Reading a nanobody against a GlnR/MerR family regulator, one edit at a time

What are we trying to bind? The target is a GlnR/MerR family transcription regulator from Listeriaceae, and the sequence shown may be only one domain of it. Proteins of the MerR family bind DNA and control transcription.

Target sequence: MYRIGEFAEMTGLTKETLRYYAQIELLTPVFVEPRNKYSYYDNNSFLVARLLVYLRRFDFSIQEMLMVVHDRSLDELEEILKEKKVALRQQIVDTEAIISEIDGFLEMEE

Where does the binder sit? The site is mostly helical. Leu47, Val48, Leu51, Leu74, Leu77 and Leu81 give it a greasy surface, while Asn43, Asn44, Asp42, Asp71, Arg72 and Asp75 supply polar and charged groups around it. A loop at Leu26, Leu27 and Thr28 lies at one side.

What is the binder? It is a nanobody, a single antibody domain that reaches its target mainly through three loops, CDR1, CDR2 and CDR3. Residues are numbered straight along the chain.

Starting nanobody: QVQLVESGGGLVQPGRSLRLSCAASGYTGSFLLVAWYRQAPGKQRELVASILLTGFTSYADSVKGRFTISRDNGKNTVYLQMNSLKPEDTAVYYCNVGQGKYWGQGTQVTVSS

Predicted complex (target, then binder):
């Protein structure tokens, strides 16, 4: 088992993030010592934490991550991922349009 | 209501292979995480391998490169392929779902000359 400090180092999550995830039941410790309230995590916790780090990188909201963890539907996860891909592709299109507008301004000044 | 049945254990010589299965019934969804644990006589139960709904896996250092966990979501079944078995792998193997909530009865694996 790992205490919160060691687990934060292992996962790249801050202790503040881990406390928040425990508070909202997104990732909870496997054991909390009754006397000192220290939280402990295990290798299963680590595997779930790795998933959450990827979901955050993919721009999942807290609510979307809660649905993944608690609803446990592979089909639903795949649909959200497809939606994230569409959103990212639209951002690429929008950004390319802005670049073209800048090019237009630069040519007008020449 | 959820029932887990492990199978595939047995007595084998060192260096041989076994494939364990864990079949779940009484549940219509997919579990977020399925794990294999093992417990040798007089020792604490230890986590051996885990697999997430997404296919991400984790292994204990003692079994990395020798054991492979996999899942068949269509059958709600999880497998543990155990290669290059050693006497130290002798234990009762349990599958676990629901993050500790549901346990199987266990299947004995004995590796001995």

In the starting model, Leu32 and Leu33 of CDR1 and Leu52, Leu53, Phe56 and Ser58 of CDR2 lie against the target, and Tyr37 and Ser50 hydrogen-bond to Asn44. All of this is computed, not measured: the structures are predicted, and each verdict reflects how a structure prediction model scores that variant's interface. Each round edits the running best.

What happens when a CDR3 glycine gains a long, charged side chain, Gly100Lys?

Result: Gly100Lys is a far poorer predicted binder, and the starting design remains the running best. Gly100 has no steady contact with the target, and the model cannot place the lysine variant with confidence. The contacts therefore don't explain the drop; the added bulk and positive charge may be unwelcome here.

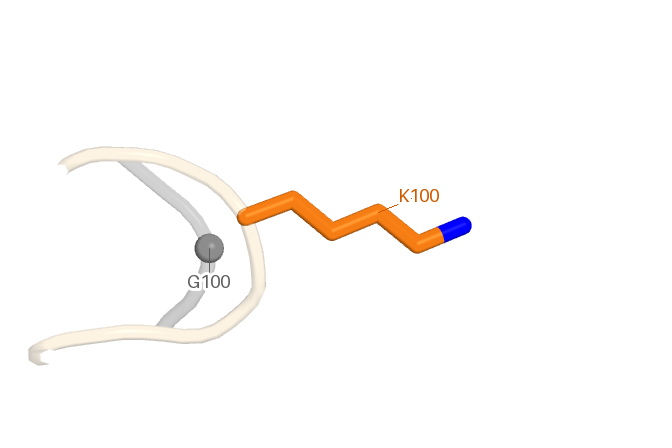
Gly100Lys in CDR3, with the variant laid onto the earlier design's pose and no target residue close enough to draw; the old side chain is gray and the new one orange. The close-ups each come from a single predicted structure, whose polar contacts are dashed; the description keeps to bonds found in a majority of the models.

Ser58, in CDR2, rests against the target's Leu47. What if it loses its hydroxyl, Ser58Ala?

Result: Ser58Ala is a poorer predicted binder, so the running best is unchanged. The contact with Leu47 can't be followed into the variant, because its predicted pose is not reliable. Alanine is smaller and less polar than serine, but nothing here shows which difference matters.

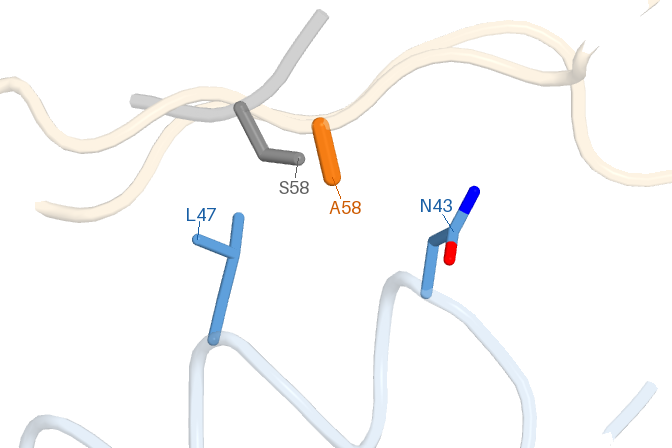
Ser58Ala in CDR2, near target residues Asn43 and Leu47.

Leu53, also in CDR2, lies against the target's Leu74. What if a small polar residue replaces it, Leu53Ser?

Result: this edit gives a poorer predicted binder and is set aside. Leu53 makes a greasy contact with Leu74, and the serine variant has no trustworthy pose to compare. A likely reason is that serine's polar group is a poor partner for a leucine.

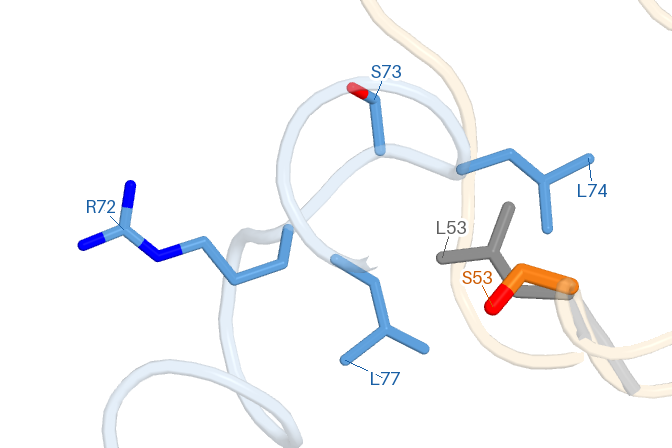
Leu53Ser in CDR2, with target residues Arg72, Ser73, Leu74 and Leu77.

Leu33, in CDR1, touches the target's Asn44 and Leu47. Does a longer, more flexible greasy side chain serve as well, Leu33Met?

Result: Leu33Met is a far poorer predicted binder, and the running best stays put. Once more the model settles on no dependable pose, so the fate of the two contacts is unknown. Perhaps the longer side chain fits badly against Asn44 and Leu47.

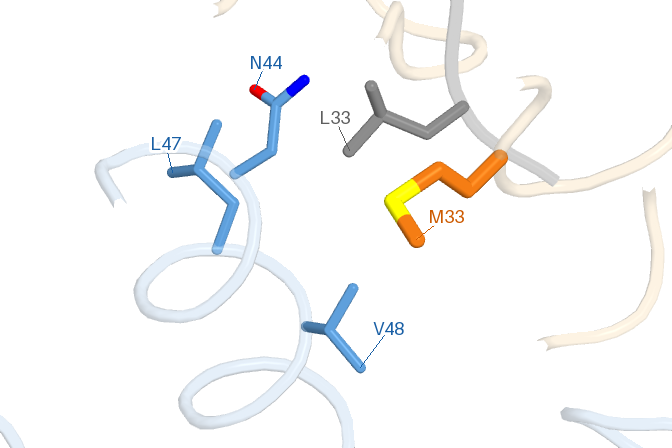
Leu33Met in CDR1, with target residues Asn44, Leu47 and Val48.

Return to position 53. What if the leucine is cut back to a small side chain that is still nonpolar, Leu53Ala?

Result: Leu53Ala is a better predicted binder and becomes the running best. Ala53 still rests on the target's Leu74. Elsewhere Leu32 gains contact with Leu51, while Leu33 loses Leu47. Set beside serine, the result suggests that a small side chain is acceptable here if it stays nonpolar.

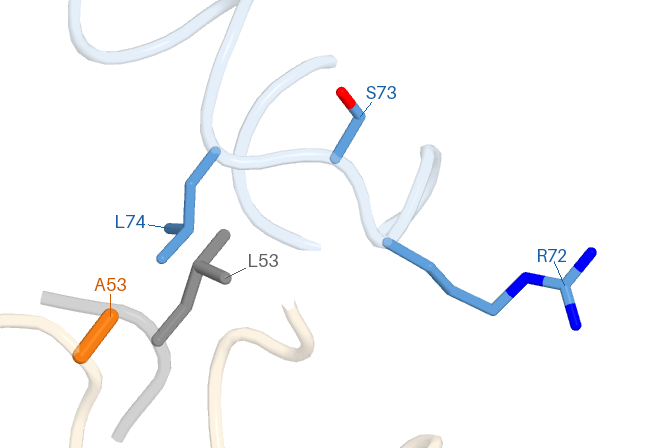
Leu53Ala in CDR2, with target residues Arg72, Ser73 and Leu74.

At position 33 the leucine now touches only Asn44. What if it becomes a polar amide, Leu33Asn?

Result: Leu33Asn is a better predicted binder and is carried forward. Asn33 hydrogen-bonds to the target's Asn44 and also lies against Val48. Around it, Tyr37 trades its hydrogen bond with Asn44 for one with Asp42, Ser50 gains packing on Asn44, Leu52 gains Leu51, and Ser58 loses Leu47. The probable gain is polarity: asparagine can pair with Asn44, which leucine cannot.

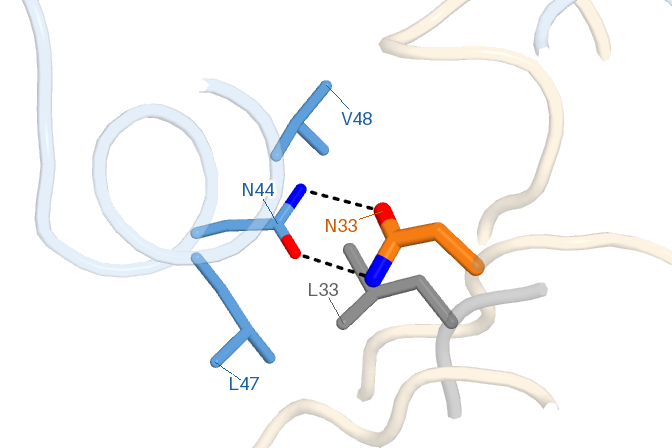
Leu33Asn in CDR1, with target residues Asn44, Leu47 and Val48.

Gln99, in CDR3, reaches the target's loop: its side chain hydrogen-bonds to the backbone of Leu26 and Thr28 and rests on Leu27. What if it becomes an acid of similar size, Gln99Glu?

Result: the glutamate variant is a far poorer predicted binder, and the running best does not change. No confident placement survives to show what becomes of the loop contacts. Since the two side chains are nearly the same size, the negative charge is the likely culprit.

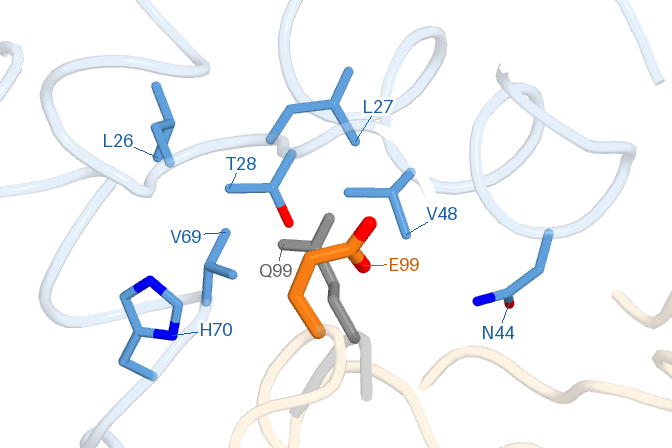
Gln99Glu in CDR3, with target residues Leu26, Leu27, Thr28, Asn44, Val48, Val69 and His70.

Phe31, in CDR1, only grazes the target's Asp71. What if it is replaced by an acid, Phe31Glu?

Result: Phe31Glu is a far poorer predicted binder and goes no further. The old contact is slight and the new pose is uncertain, so the contacts say little. One plausible reason is repulsion, since glutamate brings a negative charge close to Asp71.

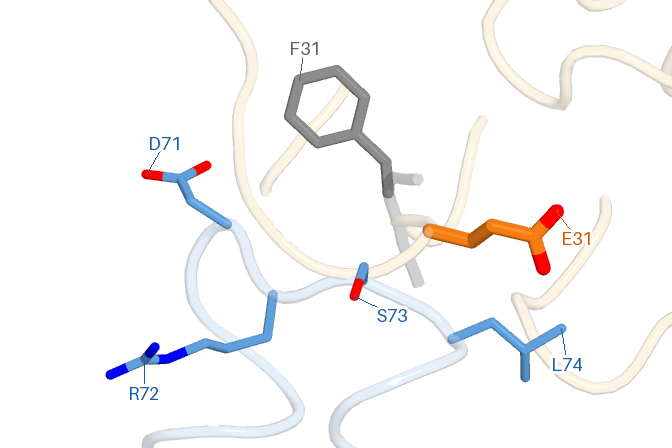
Phe31Glu in CDR1, with the variant laid onto the earlier design's pose, near target residues Asp71, Arg72, Ser73 and Leu74.

Ser30, in CDR1, lies loosely near the target's Arg72 and Ser73, with acids not far off. What does a long, positive side chain do, Ser30Arg?

Result: Ser30Arg is about as good a predicted binder as the running best, which is kept. The new contacts look impressive: salt bridges with Asp75 and Glu78, packing on Leu74, and a backbone-to-backbone hydrogen bond with Leu74. Yet the prediction hardly moves. Perhaps freeing these charged groups from water costs about what the pairing returns.

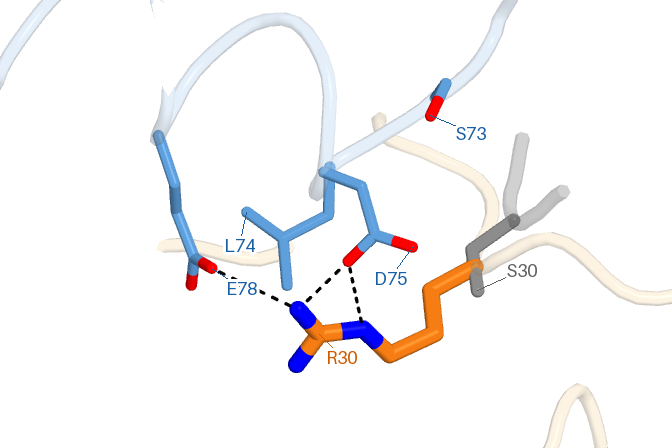
Ser30Arg in CDR1, with target residues Ser73, Leu74, Asp75 and Glu78.

Leu52, in CDR2, sits against the target's Leu47 and Leu51. Can a lysine take its place, Leu52Lys?

Result: Leu52Lys is a far poorer predicted binder, and the running best holds. The model offers no convincing pose for it. The simplest inference is that a charged side chain is badly matched to two leucines.

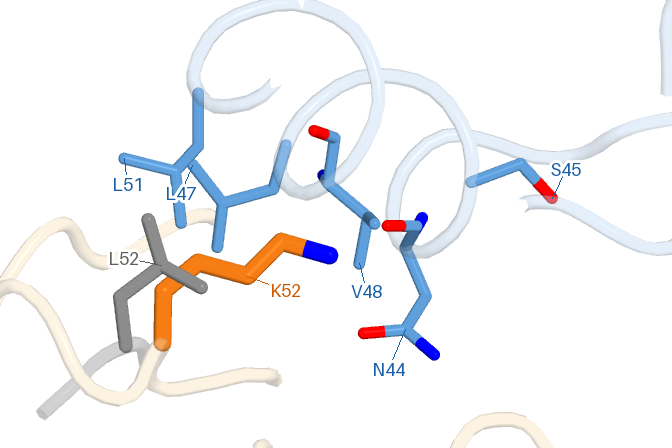
Leu52Lys in CDR2, with the variant laid onto the earlier design's pose, near target residues Asn44, Ser45, Leu47, Val48 and Leu51.

Now three edits arrive together, Leu52Gly/Ser58Lys/Tyr102Phe. What becomes of the binder when Leu52 loses its side chain, Ser58 gains a charge, and CDR3's Tyr102 loses its hydroxyl?

Result: the combination is a far poorer predicted binder and is dropped. Before it, Leu52 rests on Leu47 and Leu51, Ser58 lies loosely near Asn43 and Leu47, and Tyr102 has no steady contact. Afterwards the pose is too uncertain to read. Removing the greasy side chain at 52 may well hurt, but this round cannot divide the blame among the three.

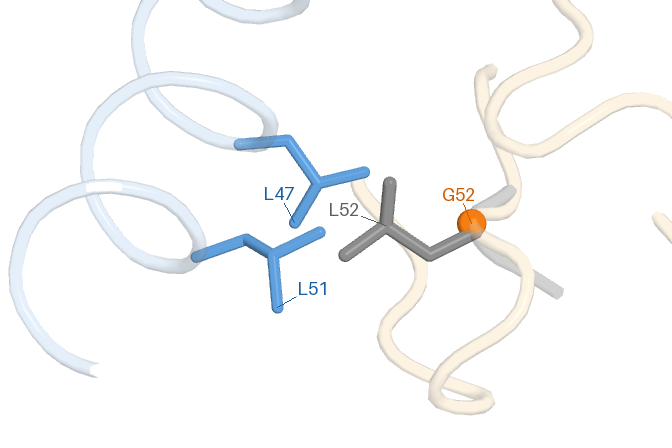
Leu52Gly, from the triple edit, with the variant laid onto the earlier design's pose, near target residues Leu47 and Leu51.

Ser50, in CDR2, hydrogen-bonds to the target's Asn44 and packs against it. Would a longer polar side chain do the same job, Ser50Gln?

Result: Ser50Gln is a far poorer predicted binder, so Ser50 stays. With no reliable pose, the loss of the Asn44 contacts can be suspected but not shown. Both side chains are polar, which points to glutamine's extra length as the problem.

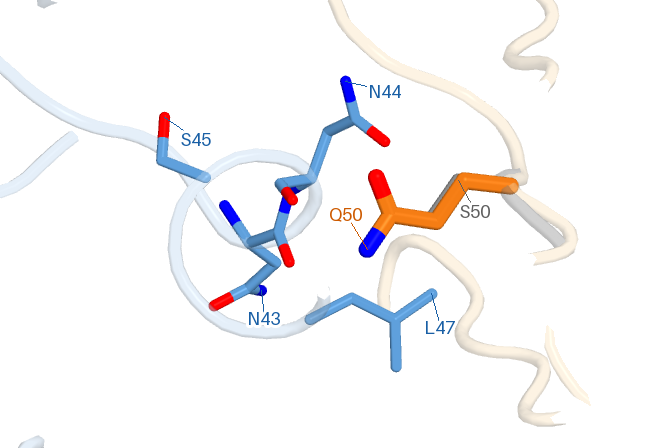
Ser50Gln in CDR2, with the variant laid onto the earlier design's pose, near target residues Asn43, Asn44, Ser45 and Leu47.

Thr54, in CDR2, comes only lightly near the target's Leu77. What if it becomes a large aromatic, Thr54Phe?

Result: Thr54Phe is a better predicted binder and becomes the running best. Phe54 packs on Leu77 and Leu81. Ser30 also gains packing and a backbone-to-backbone hydrogen bond with Leu74, and Leu47 of the binder gains Asp42. The costs are Tyr27's hydrogen bond to the backbone of Asp71 and Ala53's contact with Leu74. A broad greasy ring probably suits this pair of leucines better than threonine does.

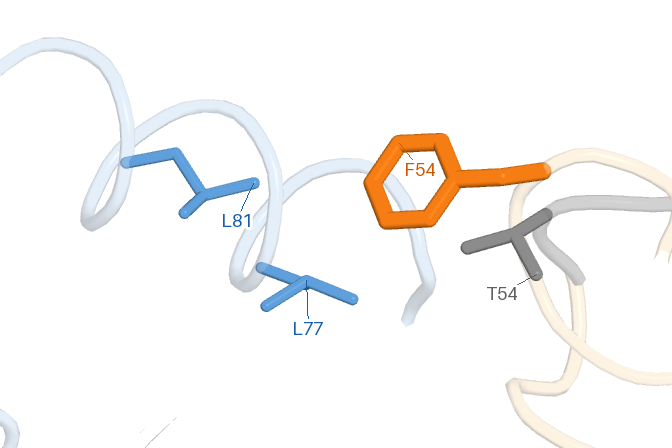
Thr54Phe in CDR2, with target residues Leu77 and Leu81.

Another trio in CDR2 follows, Leu52Ile/Thr57Ile/Ser58Ala. What happens when Leu52 changes shape but stays greasy, Thr57 becomes greasy, and Ser58 loses its hydroxyl?

Result: together they make a better predicted binder, and all three are carried forward. Ile52 keeps the target's Leu47 and Leu51 and adds Val48. Ile57 still only skims Leu47, and Ala58 keeps the Leu47 contact that Ser58 had. Leu32 gains packing on Arg72 and a backbone-to-backbone hydrogen bond with it, and Phe54 gains Leu51. More nonpolar surface may help, but no single edit can claim the gain. Ser58Ala did poorly alone in the starting design, so its effect may depend on its surroundings.

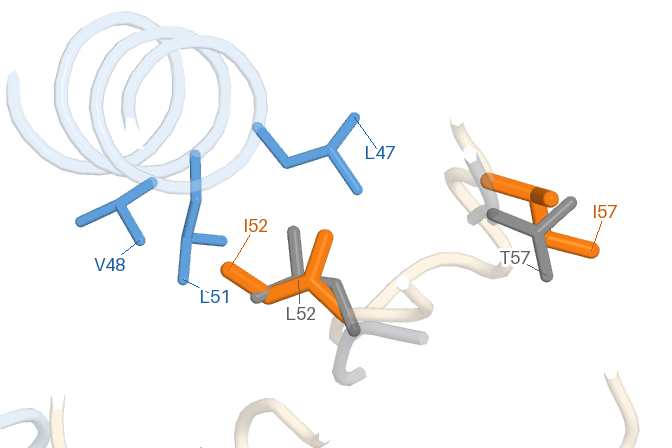
Leu52Ile and Thr57Ile in CDR2, with target residues Leu47, Val48 and Leu51.

Gly98, in CDR3, lies lightly against the target's Arg72. Does a bulky, branched side chain help there, Gly98Ile?

Result: Gly98Ile is a poorer predicted binder, and the running best is retained. The backbone of Ile98 gains a hydrogen bond to Arg72, but Tyr102 loses its packing on that same arginine. The isoleucine's bulk may disturb the neighboring contact.

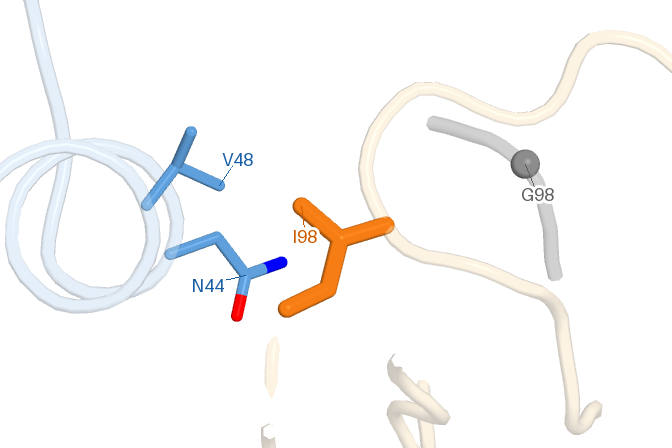
Gly98Ile in CDR3, with the old binder laid onto the new pose, near target residues Asn44 and Val48.

Asn33 now holds the target's Asn44 by a hydrogen bond. Could a larger side chain that also hydrogen-bonds do better, Asn33Tyr?

Result: Asn33Tyr is a far poorer predicted binder and is not kept. Tyr33 does keep the hydrogen bond to Asn44, and packs on it too. Ser30's backbone gains a hydrogen bond to Asp75, Leu32 gains Ser73 and Phe54 gains Leu74. Against that, Leu32 loses Val69, Tyr37 loses its hydrogen bond to Asp42, and the binder's Leu47 loses Asn43. Tyrosine's size probably shifts the neighbors, so one saved bond is not enough.

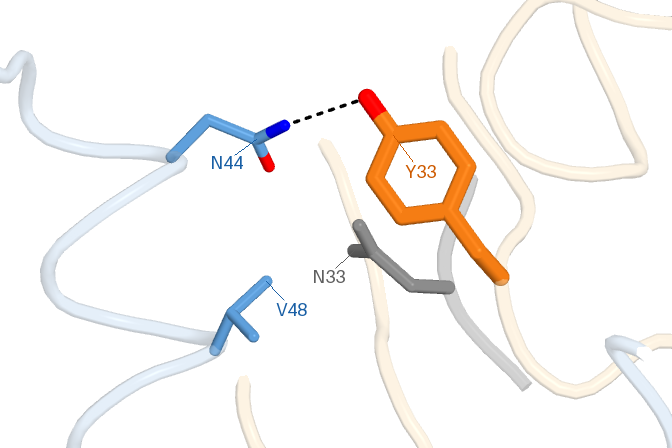
Asn33Tyr in CDR1, with target residues Asn44 and Val48.

Gln99 now touches the target's Val48 as well as its loop. What if the side chain keeps its length but gives up its amide, Gln99Met?

Result: Gln99Met is a poorer predicted binder, and Gln99 remains. Met99 keeps Val48 but loses the hydrogen bonds to the backbone of Leu26 and Thr28, along with the packing on Leu27. Leu32 also loses Val69 and its contacts with Arg72, while Ser30, Phe56 and Ala58 each gain one contact. The likeliest reason is that methionine cannot replace the amide's hydrogen bonds.

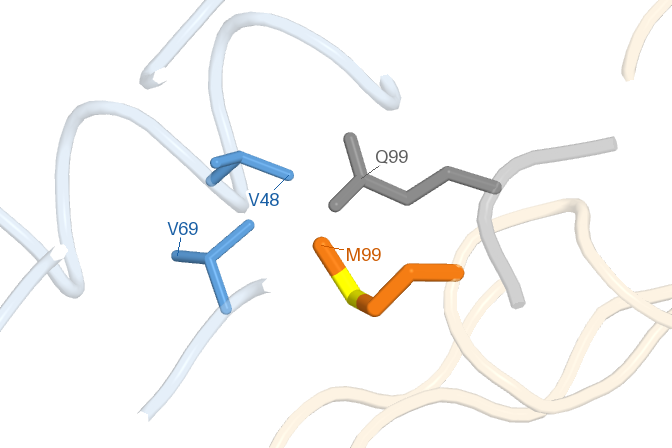
Gln99Met in CDR3, with the old binder laid onto the new pose, near target residues Val48 and Val69.

And if the amide stays but the side chain is shorter, Gln99Asn?

Result: Gln99Asn is a far poorer predicted binder, and the running best stands. Asn99 makes no steady contact with the target, so the loop hydrogen bonds and the packing on Leu27 and Val48 all go. The shorter side chain probably falls short.

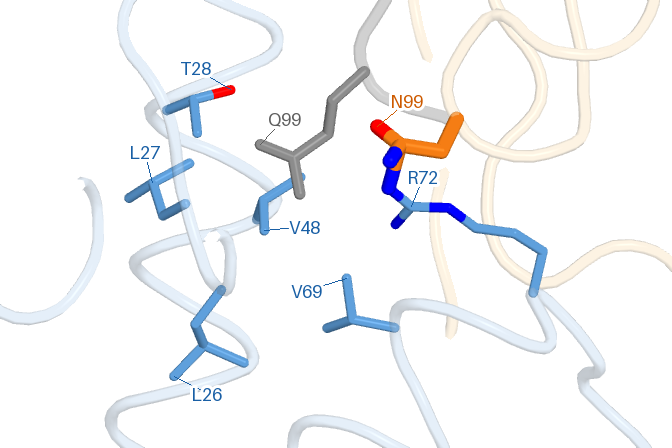
Gln99Asn in CDR3, with target residues Leu26, Leu27, Thr28, Val48, Val69 and Arg72.

Ala53 now rests on the target's Leu51. What if the original, larger leucine returns, Ala53Leu?

Result: Ala53Leu is a far poorer predicted binder, so Ala53 stays. Leu53 gives up Leu51 and only skims Leu74 and Leu77, while Leu32 loses Val69 and its contacts with Arg72. The extra bulk probably crowds this part of CDR2.

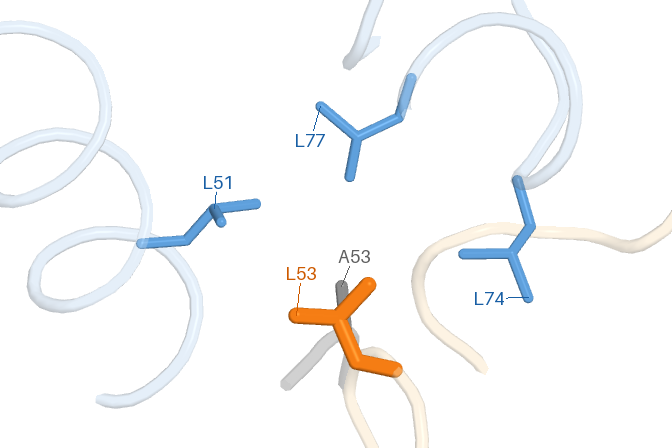
Ala53Leu in CDR2, with target residues Leu51, Leu74 and Leu77.

Which design stands at the end? It is the one from the Leu52Ile/Thr57Ile/Ser58Ala round, which also carries Leu53Ala, Leu33Asn and Thr54Phe. It is a far better predicted binder than the starting design, and its modelled interface is confident.

Final nanobody: QVQLVESGGGLVQPGRSLRLSCAASGYTGSFLNVAWYRQAPGKQRELVASIIAFGFIAYADSVKGRFTISRDNGKNTVYLQMNSLKPEDTAVYYCNVGQGKYWGQGTQVTVSS

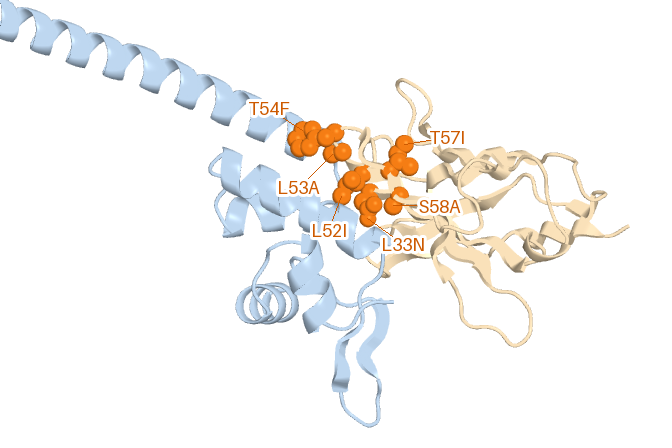
The whole final complex, with the target pale blue, the binder pale orange, and the side chains that differ from the start shown as orange spheres.

What, then, does this target want from a binder? The predictions favor a greasy CDR2 face against the helices. Position 52 needs a nonpolar side chain for Leu47, Val48 and Leu51: lysine fails there, and isoleucine does well, though only as part of a trio. Position 54 favors a large aromatic that reaches the leucines, while position 53 favors small, nonpolar alanine over both serine and leucine.

Around Asn44, the predictions favor compact polar groups. Asparagine at 33 does better than leucine, and methionine and tyrosine do badly in the designs where they are tried. Serine at 50 is preferred to glutamine.

In CDR3, position 99 wants glutamine's length and its neutral amide together; glutamate, methionine and asparagine each lack one of these, and each is predicted to do worse. Glycine is favored at 98 and 100 over the one replacement tried at each.

What should be avoided? Chiefly, charge against the leucines, an acid at 31 near Asp71, and extra bulk at 33, 50 or 53. New salt bridges at 30 are no sure gain. Alanine at 58 remains an open question, poorer alone but part of a better trio, and the separate effects of isoleucine at 57 and phenylalanine at 102 are unknown.